The target was an IS982 family transposase from an unclassified Hydrotalea, possibly just one domain of it. Its binding site was largely helical, with hydrophobic side chains bordered by charged residues and loops.

Target sequence: MHNIKTNFDKIVEVLKDILGEAVNEKGNFKRRGVVPRFSDIEVMALSFTAECLSIDSEHYLFSKLTSEYAVEFENIIGRRQYNDRRKFLFEKTE

Starting binder, a nanobody: QVQLVESGGGLVQAGGSLRLSCAASGRILRILLDGWFRQAQGKEREFVATIITPGGTTYYTNSVKGRFTISRDDATNTVYLQMNSLKPEDTAIYYCAALVVLSPGRNRGKLASYYWGQGTQVTVSS

This is the structural model for those sequences.
């Protein structure tokens, strides 16, 4: 059975391996401030999970997260915050 | 399955340049990110660079920033590492890696899988 949680967990591990030096132990790129409950690695992993499962709608993605995966994604942020962070993380920031 | 093949390694003098290539082949629906790692004799594998396919965002380990550039040709599923101002400490086997969404086949469904190339030797002499 392929599902959001299974793909997410696999991608988190791959991203930690690939980006290990670039992110801190909590999975965030270098920045000052409050440590987010949903890390930068997790934001990226959720985005790649949606791509992997051909989920093109953020509304649909979050509908599934809240209805079917609430326990697995207790640390999830709001959809708007996710969208803003995703756009920031995937835009070039030199 | 998916195969990653590196090329472009070799022997070069310090200060020189090399361009590594990694071509991905197989039943690939999509490549989500590509990366380069290296392993020097007797040391652990270390991250070098990655490029994330949506948006083309790049990340580099500190020791190569400003000298190495990762790029990607989506038409050929090929990722490149342009290595400039090479130093003897850059000597290593360089491996590419990719997070790949496989085309559905007889498998259960879409799952991202992580693949490694076989490696290409880069030797930088003084």
């Amino acid at each position: 059975m392929h599902n959001i949680k299974t793909n997410f967990d696999k991608i988190v591990e791959v991203l930690k391996d690939i980006l290990g030096e670039a992110v801190n132990e909590k999975g965030n790129f270098k920045r000052r401030g409050v440590v987010p409950r949903f890390s930068d690695i997790e934001v990226m992993a959720l985005s790649f999970t949606a791509e992997c499962l051909s989920i093109d709608s953020e509304h649909y993605l979050f509908s599934k997260l809240t209805s079917e995966y609430a326990v697995e994604f207790e640390n999830i942020i709001g959809r708007r915050q996710y969208n803003d962070r995703r756009k920031f993380l995937f835009e070039k920031t030199e | 399955q998916v195969q990653l093949v590196e090329s472009g390694g070799g022997l070069v003098q310090a200060g020189g340049s090399l361009r590594l290539s990694c071509a991905a082949s197989g039943r690939i629906l999509r490549i989500l990110l590509d990366g380069w790692f290296r392993q020097a004799q007797g040391k652990e594998r270390e991250f070098v660079a990655t490029i994330i396919t949506p948006g083309g965002t790049t990340y580099y380990t500190n020791s190569v920033k400003g000298r190495f550039t990762i790029s990607r040709d989506d038409a050929t599923n090929t990722v490149y590492l342009q290595m400039n101002s090479l130093k003897p400490e850059d000597t290593a086997i360089y491996y590419c890696a990719a997070l790949v969404v496989l085309s559905p086949g007889r498998n259960r469904g879409k799952l991202a899988s992580y693949y490694w190339g076989q490696g290409t030797q880069v030797t930088v002499s003084s």

The nanobody's CDR1 and CDR2 loops met target Phe48, CDR2 also reached target Phe90, CDR3 lay against target Ile11 and Cys52, and the framework covered target Ile18. Numbering is sequential along each chain and follows no antibody scheme. All structures and binding outcomes here were predicted by computer, not measured.

## Step 1: Position 50

The first replacement was binder threonine 50 to histidine. The threonine had rested against target Ile18 and Leu19. Judged against the starting design, the replacement diminished predicted binding. No reliable complex emerged, perhaps because the larger ring did not fit between the proteins.

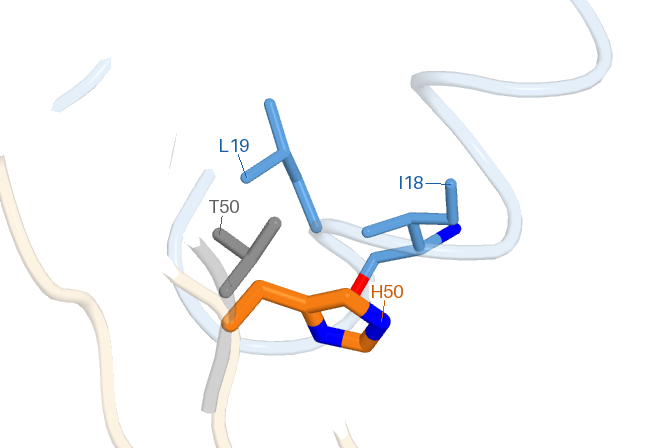
Threonine 50 to histidine, with the old side chain gray, the new one orange, and target Ile18 and Leu19 blue. Each close-up shows one of several predicted models, with close polar atoms joined by dashes; a bond that most other predictions lack is treated as absent in the text.

## Step 2: Positions 54, 101 and 109

This step changed proline 54 to alanine, valine 101 to arginine and glycine 109 to isoleucine. The originals had touched target Phe48, Cys52 and, faintly, His2, respectively. With these replacements, binding was expected to be compromised. The binder could not be placed with confidence, leaving the cause unknown.

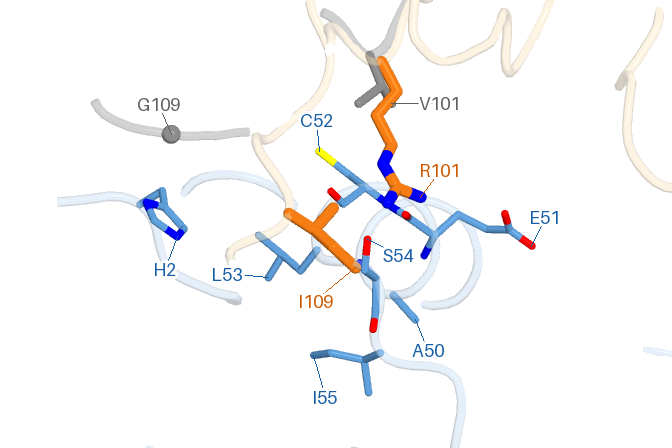
Valine 101 to arginine and glycine 109 to isoleucine, overlaid on the earlier design's pose near target His2, Glu51 and Cys52.

## Step 3: Positions 57, 101 and 110

Threonine 57, valine 101 and lysine 110 were each changed to tyrosine. Thr57 had hydrogen-bonded to the backbone of target Phe90 and Glu91, while the others met target Cys52. All told, the variant was predicted to bind more weakly. Its placement was uncertain, but three added rings may have crowded the interface.

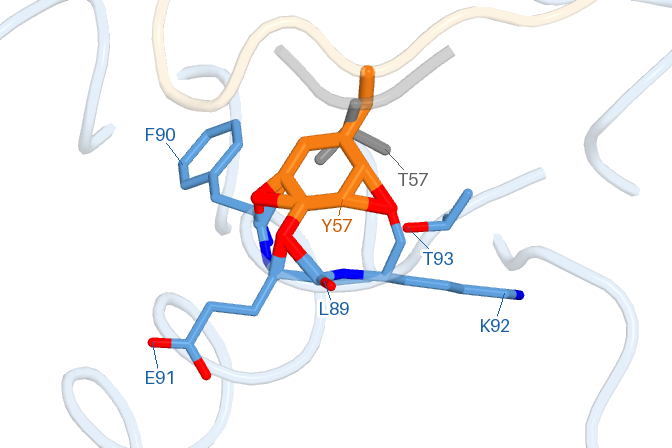
Threonine 57 to tyrosine beside target Leu89 through Thr93.

## Step 4: Positions 52, 58 and 111

Next came isoleucine 52 to threonine, threonine 58 to serine and leucine 111 to asparagine. Ile52 had nestled among target Met44, Phe48 and Phe90, Thr58 had grazed target Lys92, and Leu111 had met target Lys10. Compared with the best design so far, computed binding declined. No dependable pose was found. Putting a polar group into the hydrophobic cluster at position 52 was one plausible cost.

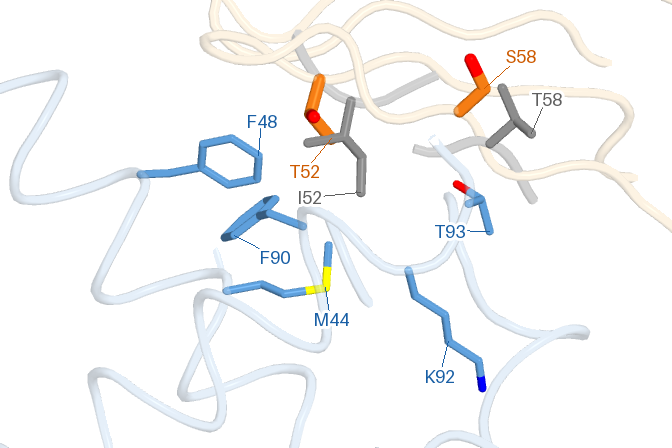
Isoleucine 52 to threonine and threonine 58 to serine near target Met44, Phe48, Phe90 and Lys92.

## Step 5: Positions 50, 111 and 114

The replacements were threonine 50 to valine, leucine 111 to valine and tyrosine 114 to alanine. Between them, the originals had covered target Lys10, Val14, Ile18 and Leu19. Binding was expected to be essentially untouched, so the starting design stayed. Val50 kept target Leu19 and Ala114 kept target Val14, while Val111 had no steady partner. The large side chains at 111 and 114 seemed dispensable in this combination.

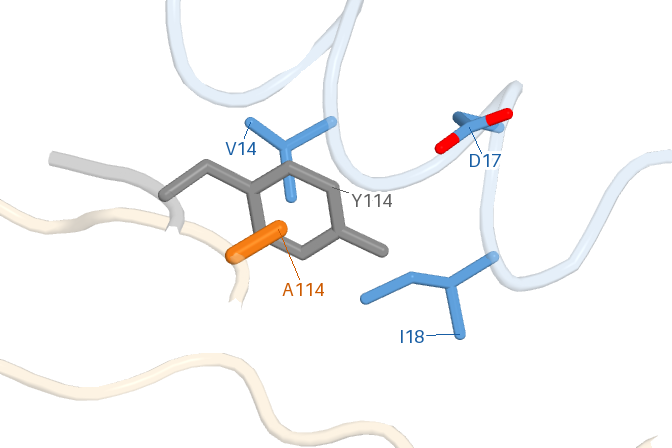
Tyrosine 114 to alanine beside target Val14, Asp17 and Ile18.

## Step 6: Positions 57, 59 and 108

This step changed threonine 57 to serine, tyrosine 59 to glutamine and arginine 108 to methionine. Thr57 had met target Phe90 and Glu91, and Arg108 had brushed target His2. Tyr59 had lain against target Leu19 and Phe29 and bonded to the backbone of Leu89. Overall, the variant was modelled as binding more weakly. Its contacts were unresolved, though losing tyrosine's combined packing and hydrogen bonding may have mattered.

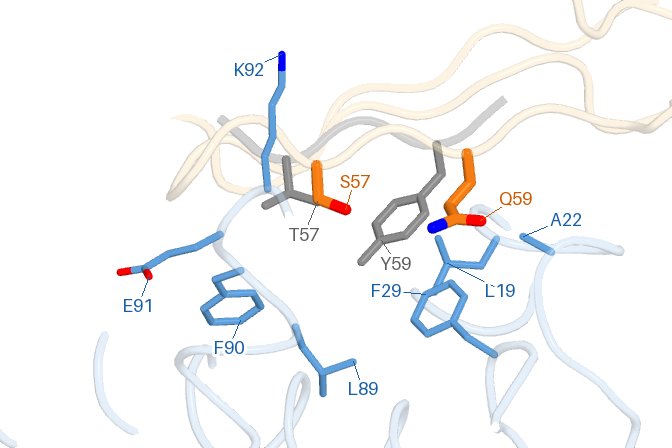
Threonine 57 to serine and tyrosine 59 to glutamine near target Leu19, Phe29, Leu89 and Phe90.

## Step 7: Positions 33, 111 and 114

Leucine 33 to tyrosine accompanied leucine 111 to proline and tyrosine 114 to leucine. On the target, Leu33 had touched Leu15 and Ile18, Leu111 had met Lys10, and Tyr114 had covered Val14 and Ile18. Against the starting design, still the best so far, predicted binding diminished. There was no trustworthy pose to explain why.

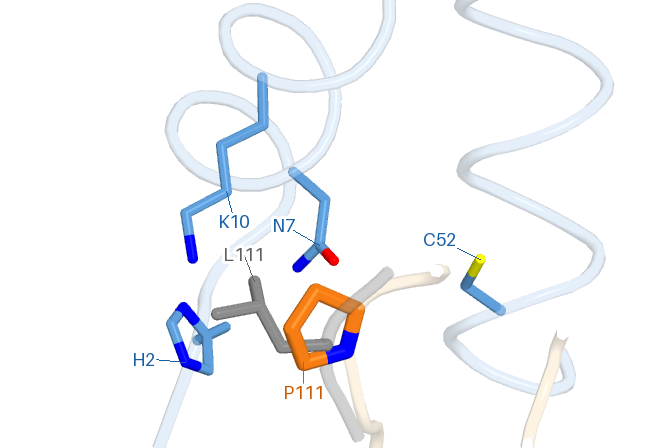
Leucine 111 to proline near target Asn7, Lys10 and Cys52.

## Step 8: Positions 54, 57 and 108

The replacements were proline 54 to glutamate, threonine 57 to alanine and arginine 108 to serine. Pro54 had touched target Phe48, Thr57 had bonded to target Phe90 and Glu91, and Arg108 had grazed target His2. With these changes, binding was expected to be greatly improved, and all three were carried forward.

Glu54 formed a salt bridge with target Arg86, despite lying near the like-charged target Glu51. Binder Gly56 and Ala57 made backbone-to-backbone hydrogen bonds with target Phe90, as Gly55 did with target Lys92. Ser108 had no steady contact. The charge pair and backbone pairing probably anchored CDR2, although no replacement was tested alone.

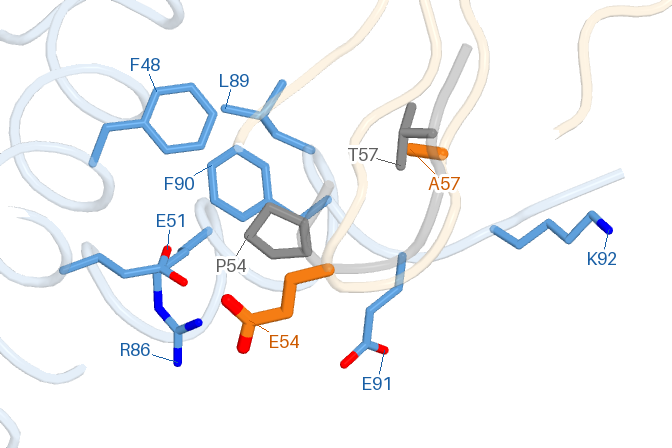
Threonine 57 to alanine and proline 54 to glutamate near target Glu51, Arg86 and Phe90.

## Step 9: Positions 32, 56 and 109

Next came leucine 32 to glutamine, glycine 56 to alanine and glycine 109 to aspartate. Leu32 had touched target Phe48 and Glu51, Gly56 had bonded to target Phe90, and Gly109 lacked a steady partner. All told, the variant was predicted to bind about as well, and was set aside. Gln32 kept both neighbours and hydrogen-bonded to them, Ala56 preserved the backbone bond, and Asp109 remained unengaged. The new bonds perhaps only repaid the cost of taking glutamine out of water.

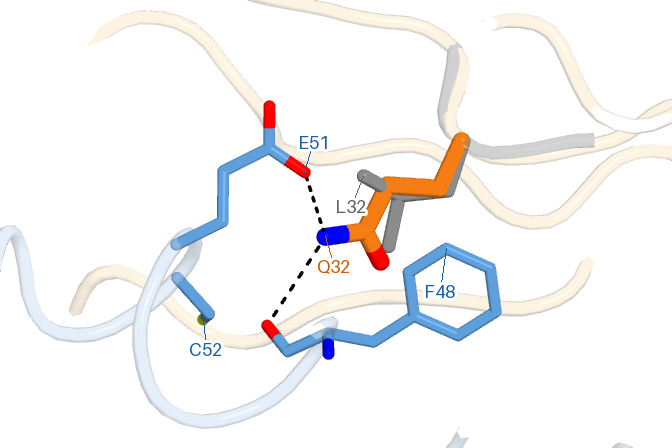
Leucine 32 to glutamine beside target Phe48, Glu51 and Cys52.

## Step 10: Position 111

Leucine 111 to proline was now tried alone. The leucine had only skimmed target Asn7, Lys10 and Cys52. Judged against the best design so far, it made no real difference to predicted binding and was not kept. Proline held no steady contact. This suggested that the other replacements caused the loss in step 7, although the parent design differed.

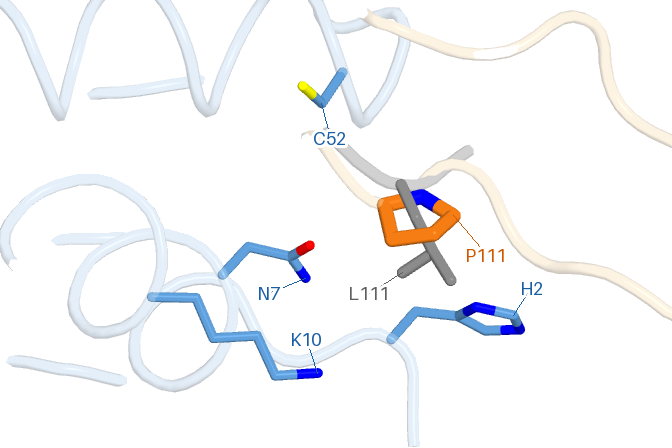
Leucine 111 to proline with target His2, Asn7, Lys10 and Cys52.

## Step 11: Positions 55, 56 and 111

This step changed glycine 55 to tryptophan, glycine 56 to glutamate and the peripheral leucine 111 to phenylalanine. The glycines had paired with the backbone of target Lys92 and Phe90. Binding was expected to be severely compromised.

Trp55 pressed against target Phe48 and Phe90, and Glu56 formed a salt bridge with target Lys92, while Phe111 stayed peripheral. However, the backbone pairing and the bridge to target Arg86 vanished. Glycine permits close approach and unusual backbone angles, so the bulky replacements probably distorted the loop.

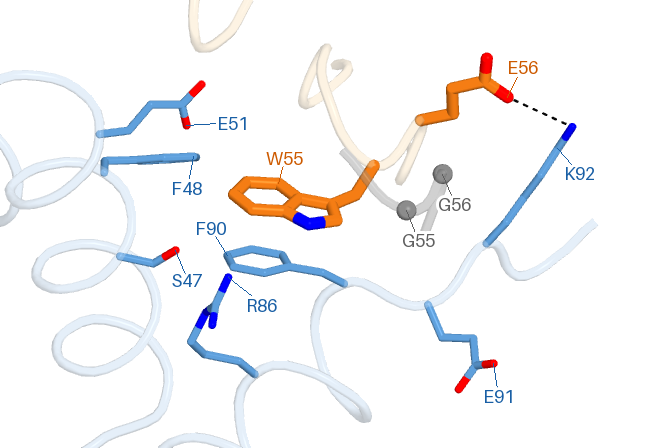
Glycine 55 to tryptophan and glycine 56 to glutamate near target Phe48, Arg86, Phe90 and Lys92.

## Step 12: Positions 55, 59 and 112

Glycine 55 to aspartate came with tyrosine 59 to histidine and alanine 112 to valine. Gly55 had bonded to target Lys92, Tyr59 had engaged target Phe29 and Leu89, and Ala112 had touched target Ile11. Overall, the variant was computed to bind far more weakly. It had no reliable pose, but disruption of CDR2 at position 55 or 59 was plausible.

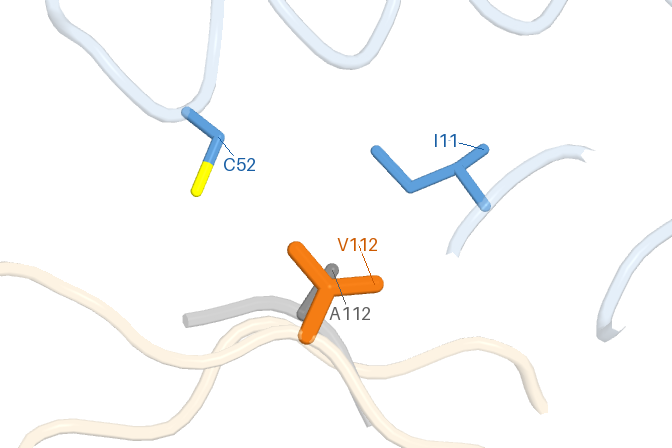
Alanine 112 to valine beside target Ile11 and Cys52.

## Step 13: Position 33

The single replacement was leucine 33 to valine, where leucine had touched target Leu15 and Ile18. Relative to the best design so far, it improved predicted binding and was kept. Val33 met target Ile18 and Phe48, binder Thr50 gained a hydrogen bond to the backbone of target Ile18, and binder Phe47 reached target Gly20. The shorter side chain may have let the surfaces settle closer.

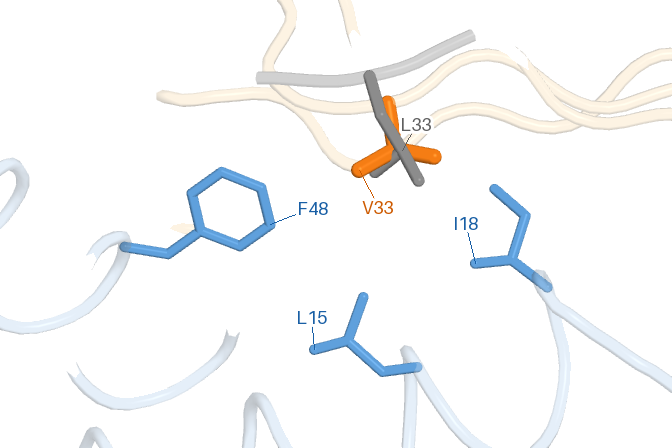
Leucine 33 to valine among target Leu15, Ile18 and Phe48.

## Step 14: Positions 101, 110 and 112

This step changed valine 101 to isoleucine, lysine 110 to asparagine and alanine 112 to valine. Val101 had grazed target Cys52, Lys110 had engaged target Cys52 and Ser54, and Ala112 had touched target Ile11. Binding was expected to improve, and all three were carried forward.

Ile101 leaned on target Glu51 and Cys52, and Asn110 bonded to the latter's backbone. Val112 kept target Ile11 and added packing and a backbone hydrogen bond with target Lys10. Together they probably fitted CDR3 more snugly, which also made Val112 an unlikely culprit in step 12.

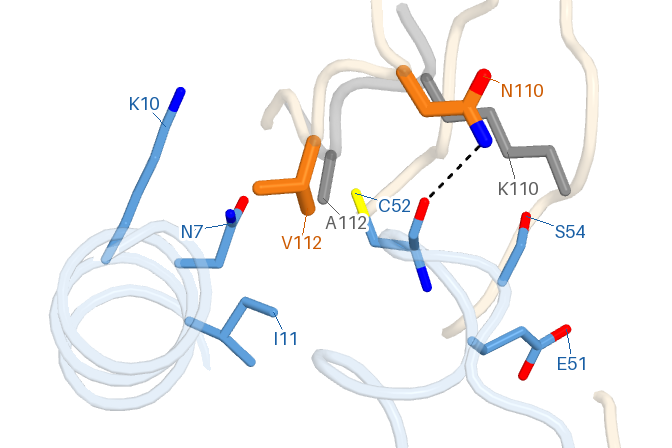
Alanine 112 to valine and lysine 110 to asparagine near target Lys10, Ile11, Cys52 and Ser54.

## Step 15: Positions 32, 54 and 57

The replacements were leucine 32 to phenylalanine, glutamate 54 to tryptophan and alanine 57 to isoleucine. Leu32 had touched target Phe48, Glu54 had bridged to target Arg86, and Ala57 had paired with the backbone of target Phe90. All told, the variant was predicted to bind more weakly. Both new rings contacted target Phe48 and Glu51, and Ile57 met target Lys92. This packing apparently could not make up for the lost salt bridge and backbone bond.

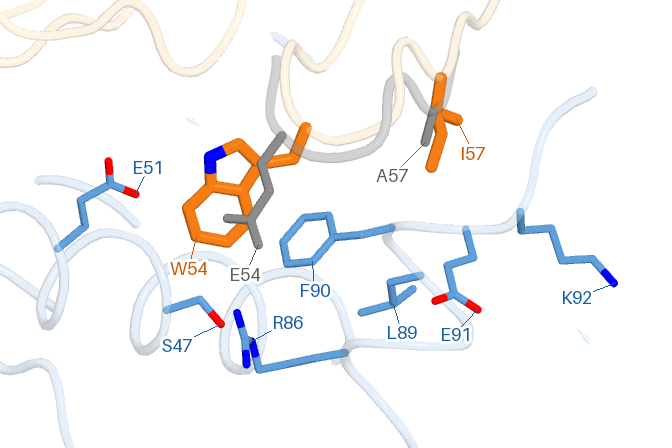
Glutamate 54 to tryptophan and alanine 57 to isoleucine near target Glu51, Arg86, Phe90 and Lys92.

## Step 16: Position 33

Changing valine 33 to leucine restored the original residue where valine had touched target Ile18 and Phe48. Against the best design so far, predicted binding diminished. Leucine kept only target Ile18, and the binder's Phe37 and Phe47 lost contacts along target Asp17 to Leu19. This supported the inference that the longer side chain held the framework away.

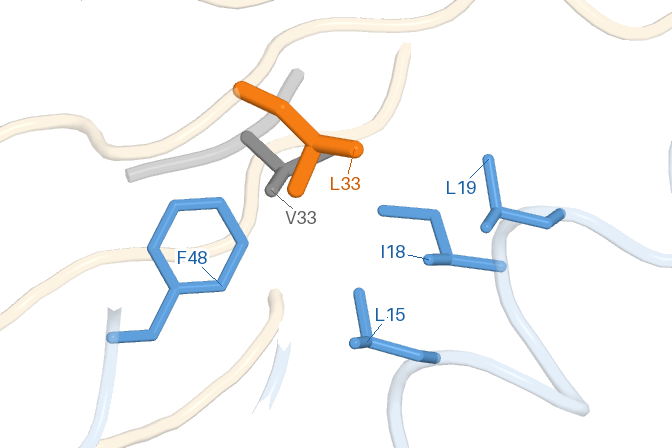
Valine 33 to leucine among target Leu15, Ile18, Leu19 and Phe48.

## The resulting design

The overall best design came from step 14. It carried Val33, Glu54, Ala57, Ile101, Ser108, Asn110 and Val112, had a confidently modelled interface, and was predicted to bind far better than the start.

Final sequence: QVQLVESGGGLVQAGGSLRLSCAASGRILRILVDGWFRQAQGKEREFVATIITEGGATYYTNSVKGRFTISRDDATNTVYLQMNSLKPEDTAIYYCAALVILSPGRNSGNLVSYYWGQGTQVTVSS

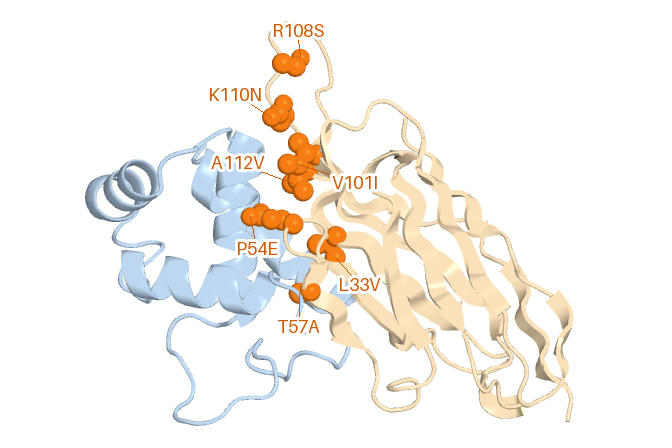
The final complex, with the target pale blue, the binder pale orange and side chains that differ from the start as orange spheres.

The predictions favored a compact CDR2, with Gly55, Gly56 and Ala57 pairing with the backbone of target Phe90 and Lys92, and an acidic residue at 54 facing target Arg86. Beside these, the best designs retained hydrophobic Ile52 against target Met44 and Phe90, and aromatic Tyr59 against target Phe29.

Around target Ile18, they favored valine over leucine at binder position 33 and a small side chain at 50, with framework Phe37 and Phe47 in close contact. In CDR3, they favored branched hydrophobic residues at 101 and 112 combined with asparagine at 110, covering target Lys10, Ile11 and Cys52, while position 111 appeared tolerant. They disfavored variants with bulky residues at 54 to 57 or more polar ones at 52 and 59, although those replacements were only tested in combinations.